Substitutions in a minibinder against a Cupriavidus DUF5655 domain-containing protein

The target was a DUF5655 domain-containing protein from Cupriavidus, possibly a single domain of it. Its site comprised a helical surface together with neighboring strand and loop residues. All effects on binding described here, like the structures themselves, were computed rather than measured in a laboratory.

Target sequence: MKLPKSFTRPHVPCDAAARATLHRDASRVLRRVAGDLSLRQRDFTIQARRQHRHKVEVFSLQTDSLCFEIAHAADRSTAKVSFRTCKGRDDLTGGRDNMVPLNAIGSQEGYADLLTTLRVVAGRRG

Starting minibinder, 65 residues: SNMSPADRRKAAFLEEALDIIETEPTKKEAIEKLKKVRQRIIDAGFYGKLPMFFFVVAHYLALKN

Each mutant was made from the running best, initially the starting binder, and compared with it.

1. L14->N replaced a leucine in binder helix 1 that rested against target T117 and V120. The substitution pushed predicted binding sharply downward, and leucine was kept. The mutant could not be placed reliably on the target. Asparagine is close to leucine in size but polar, so it probably made a poor partner for the methyl groups of threonine and valine.

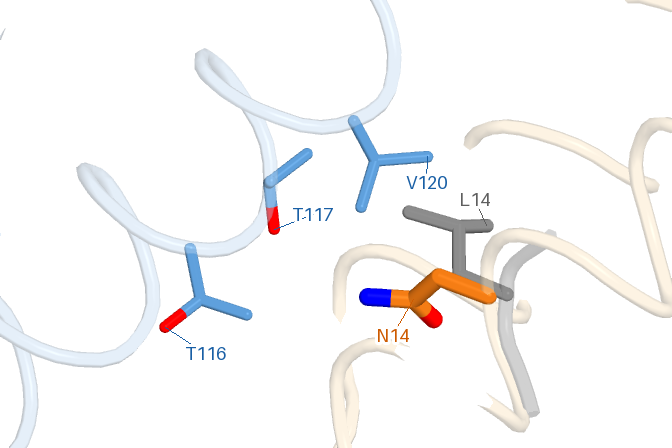
L14->N laid onto the earlier design's pose, with the old side chain gray, the new one orange, and target T116, T117 and V120 blue. Dashes in these pictures mark polar contacts in a single prediction; a bond that most other predictions lack is treated as absent in the text.

2. A11->D changed a helix 1 alanine that grazed target T116 and V120. Applied to the running best, it was predicted to disfavor binding and was dropped. No dependable bound arrangement emerged. A larger, charged side chain may have been hard to accommodate so near the nonpolar valine.

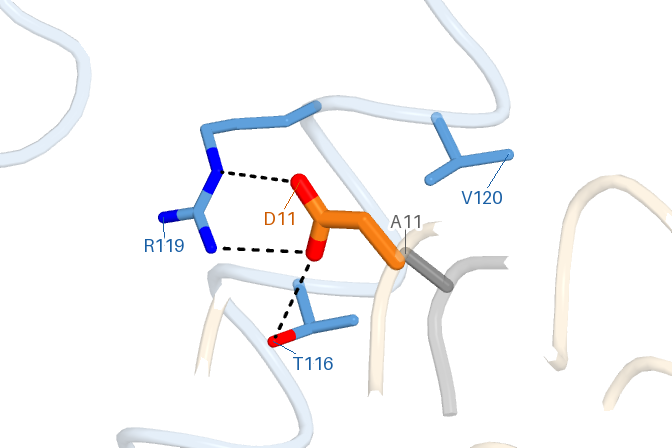
A11->D with target T116, R119 and V120.

3. E15->D shortened a helix 1 glutamate that lay against target V120. When it was introduced, modelled binding stayed about the same, and glutamate remained. The aspartate formed a salt bridge and a backbone hydrogen bond with target R124, which perhaps offset the lost valine contact.

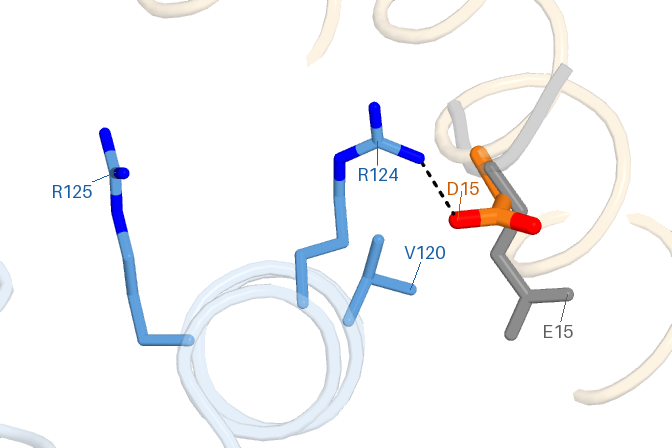
E15->D with target V120, R124 and R125.

4. M3->E altered a binder loop methionine that only brushed target T116. This left predicted binding essentially unmoved and was not carried forward. Glutamate made the same marginal contact, suggesting that the position contributed little to the interface.

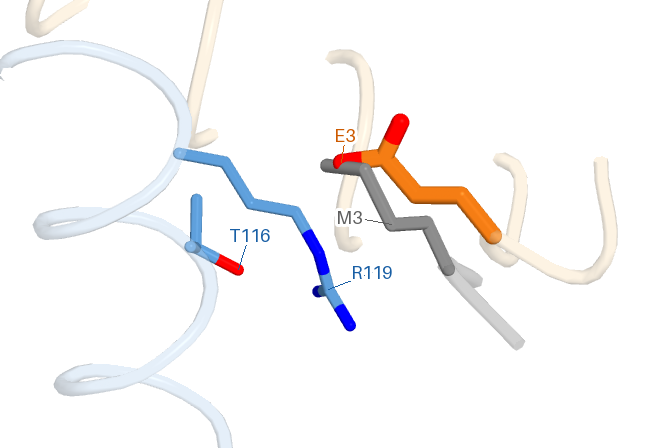
M3->E with target T116 and R119.

5. M52->F replaced a methionine in binder helix 3 that sat among target F83, V100, D113, L114 and T117, with a backbone hydrogen bond to D113. The substitution favored binding in the prediction, and the mutant became the running best. Phenylalanine exchanged the F83 contact for target V81 and I105 and kept the rest, while binder F55 gained contact with target V100 and binder H59 with target F83. The larger, rigid ring probably filled this mostly hydrophobic pocket more completely.

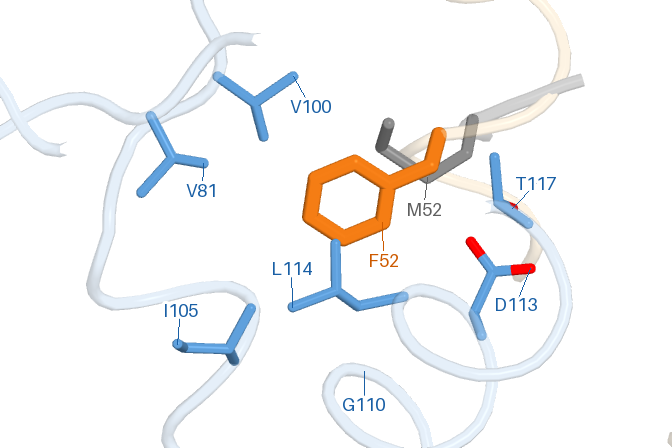
M52->F with target V81, V100, I105, D113, L114 and T117.

6. L18->D changed a helix 1 leucine that leaned on target R124. With it in place, computed binding weakened greatly, so leucine stayed. The complex was too uncertain for contacts to be read. Although an acid might seem suited to arginine, leucine probably covered the arginine's hydrocarbon stem, which a short, charged aspartate would do poorly.

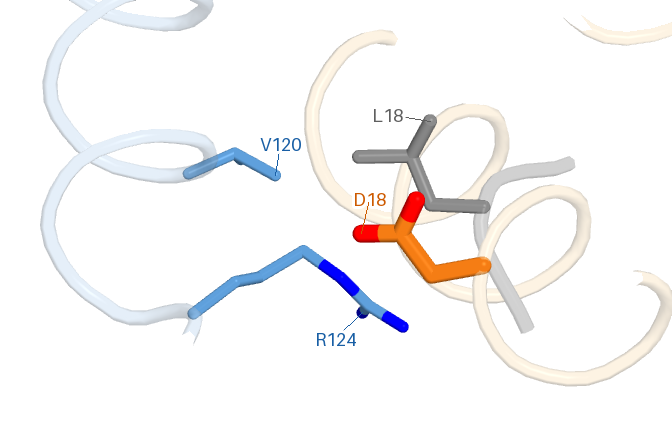
L18->D laid onto the earlier design's pose, with target V120 and R124.

7. V56->M lengthened a helix 3 residue in contact with target F83, T117 and V121. It pushed predicted binding downward and was discarded. Methionine reached the same residues, but binder H59 lost its contact with target F83. The longer chain may have crowded a space that valine already filled.

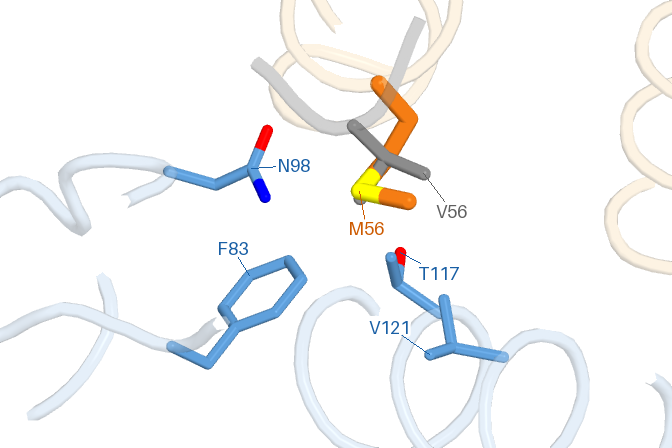
V56->M with target F83, N98, T117 and V121.

8. F55->M removed a helix 3 ring that lay over target S82, F83, N98 and V100. Applied to the running best, it favored modelled binding and was carried forward alongside F52. Methionine settled along target strand residues V81, S82 and F83, while target D113 lost its contact with binder P51 and its backbone hydrogen bond with binder F52. A flexible chain may have fitted the strand better, though the contacts alone did not explain the gain.

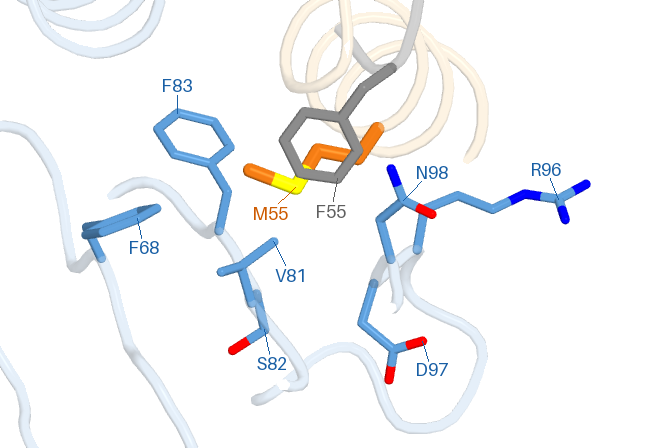
F55->M with target V81, S82, F83 and N98.

9. L14->R placed a long, positive side chain where the helix 1 leucine met target T117 and V120. Once it was introduced, predicted binding weakened severely, and leucine was retained. As with asparagine, no trustworthy placement was obtained, consistent with a patch that needed a nonpolar partner.

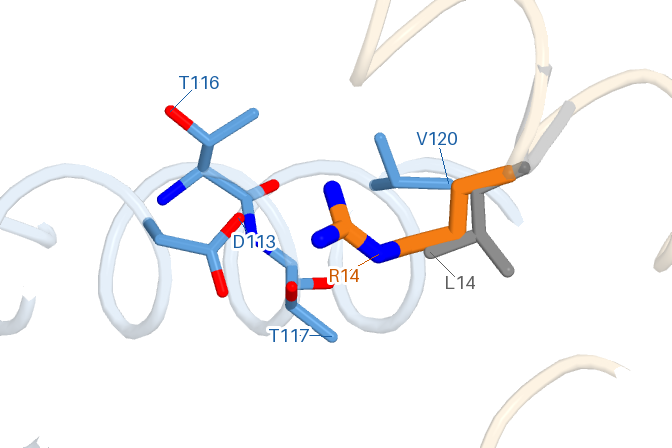
L14->R laid onto the earlier design's pose, with target D113, T116, T117 and V120.

10. F52->R replaced the helix 3 phenylalanine, which by then contacted target V81, D113, L114 and T117. It drove computed binding far downward and was rejected. Arginine lost V81, kept the others and formed a salt bridge with D113. Binder L18 also gained a backbone hydrogen bond to target R124, and binder P51 regained target D113. These additions apparently could not repay the cost of putting a charge in a hydrophobic pocket.

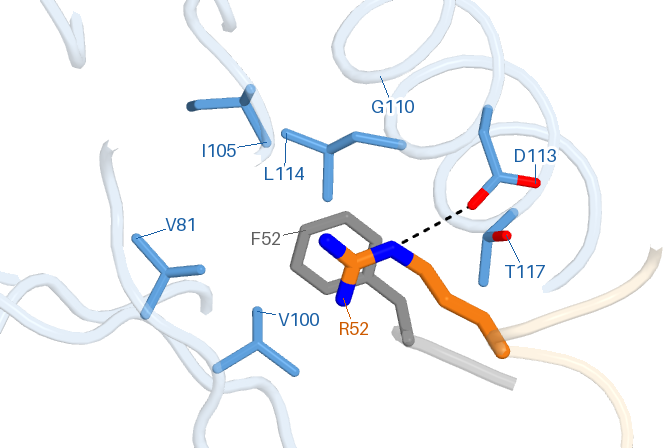
F52->R with target V81, D113, L114 and T117.

11. L14->Q substituted a neutral amide for the helix 1 leucine adjoining target T117 and V120. The change strongly disfavored predicted binding, and the running best stood. Glutamine still met V120 and hydrogen-bonded to T117. Binder F52 recovered its backbone hydrogen bond to target D113, while binder H59 lost contact with target R84. As with the other polar replacements here, the likely cost was the loss of leucine's hydrophobic surface.

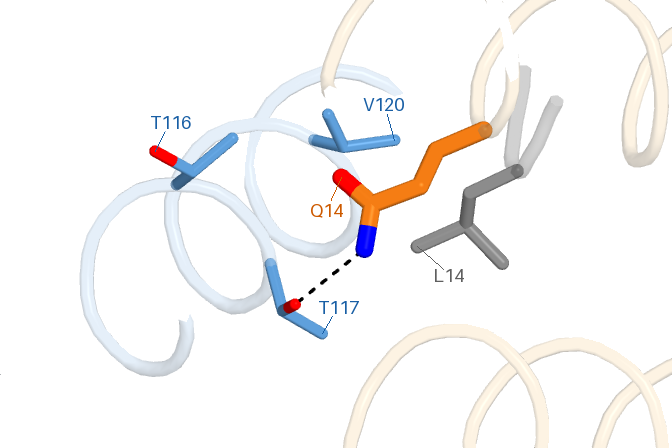
L14->Q with target T116, T117 and V120.

12. K49->F changed a helix 3 lysine that scarcely reached target D113. When it was introduced, predicted binding improved greatly, and the mutant became the running best. The ring lay against D113, as did binder K10, although binder D7 came near that same negative charge and binder Y60 lost contact with target T85. Lysine had made no salt bridge to D113, so the ring probably added close packing at little electrostatic cost.

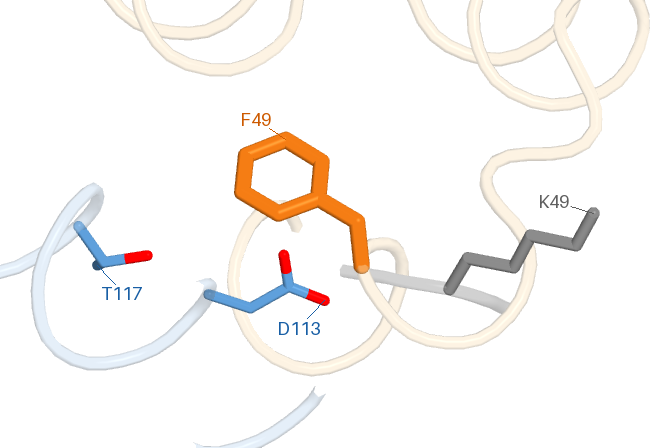
K49->F with target D113 and T117.

13. A58->Y enlarged a helix 3 alanine that sat against target N98. It moved modelled binding in neither direction to any real extent, and alanine was kept. Tyrosine only skimmed target loop residues D97 and N98, so its extra bulk apparently found little to engage.

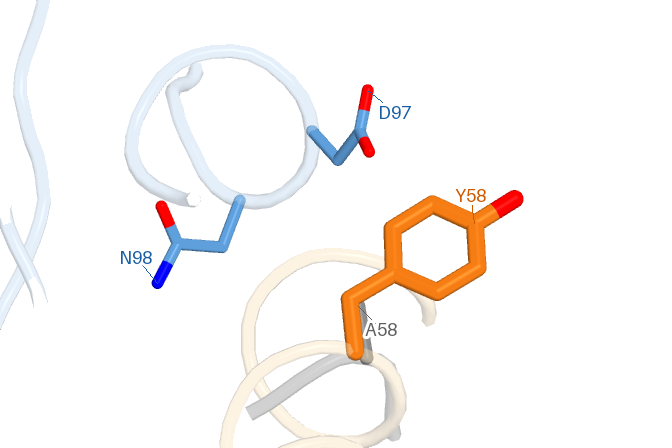
A58->Y with target D97 and N98.

14. D7->S removed a helix 1 negative charge lying close to target D113. Applied to the running best, it was roughly binding-neutral in the prediction and was not adopted. Serine made only glancing contact with target T116. Any repulsion between the aspartates had probably been mild, perhaps screened by water.

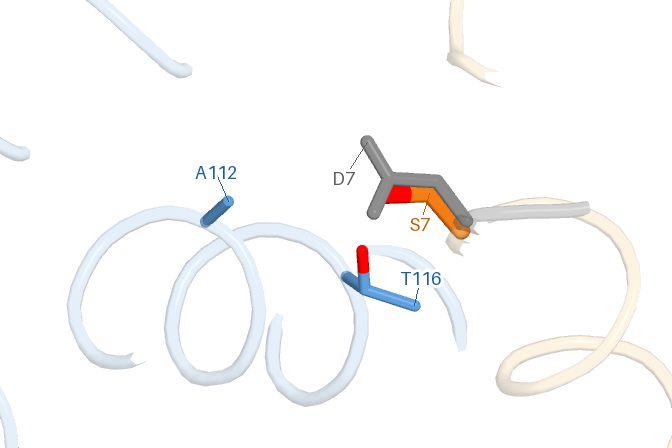
D7->S with target A112 and T116.

15. P51->V replaced a helix 3 proline that abutted target V100. With valine introduced, binding was expected to stay about the same, and proline remained. Valine kept that contact. Binder F52 traded target V100 and T117 for A104 and G110, binder H59 gained target N98, and binder V56 lost target V121. These gains and losses may have cancelled.

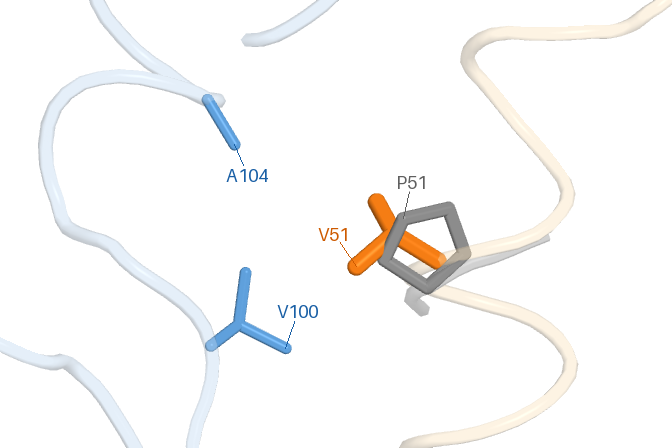
P51->V with target V100 and A104.

16. M3->Q changed the binder loop methionine at the fringe of target T116. Predicted binding hardly shifted, and methionine was retained. Glutamine lightly brushed target R119 instead, supporting the view that this position was peripheral.

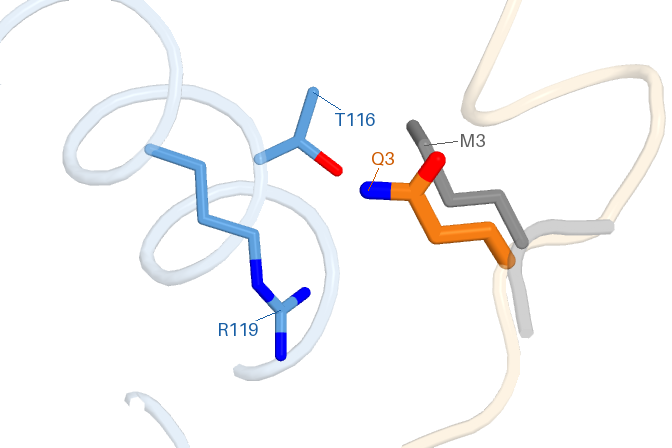
M3->Q with target T116 and R119.

The best design overall was mutant 12, which carried K49->F + M52->F + F55->M. Its predicted binding was far better than that of the starting binder, and its interface was modelled with confidence.

Final sequence: SNMSPADRRKAAFLEEALDIIETEPTKKEAIEKLKKVRQRIIDAGFYGFLPFFFMVVAHYLALKN

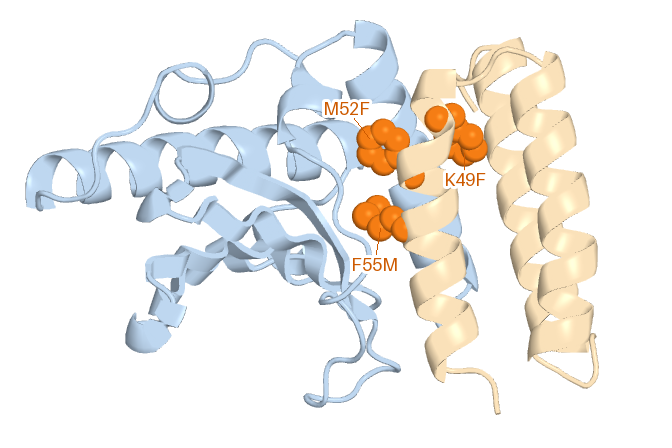
The whole final complex, with the target pale blue, the binder pale orange and the side chains that differ from the start as orange spheres.

Taken together, the predictions favored a hydrophobic face on binder helix 3, with side-chain shape matched to each position. Phenylalanine was preferred at 52, among target V100, I105, L114 and T117, and at 49, against target D113. Flexible methionine suited position 55 along target S82 and F83, whereas compact valine suited 56, between target F83 and V121. On helix 1, they favored leucine at 14 against target T117 and V120, leucine at 18 against target R124, and alanine over aspartate at 11. Binder E15, D19 and E22 formed salt bridges with that arginine, although no mutant tested removing their charges. The substitutions tried at binder positions 3, 7, 15, 51 and 58 mattered little.

The predictions argued against polar or charged residues at binder position 14, aspartate at 11 or 18, arginine at 52 and the longer methionine at 56. At 14 and 52, they favored keeping the nonpolar contact even when a replacement offered a new hydrogen bond or salt bridge.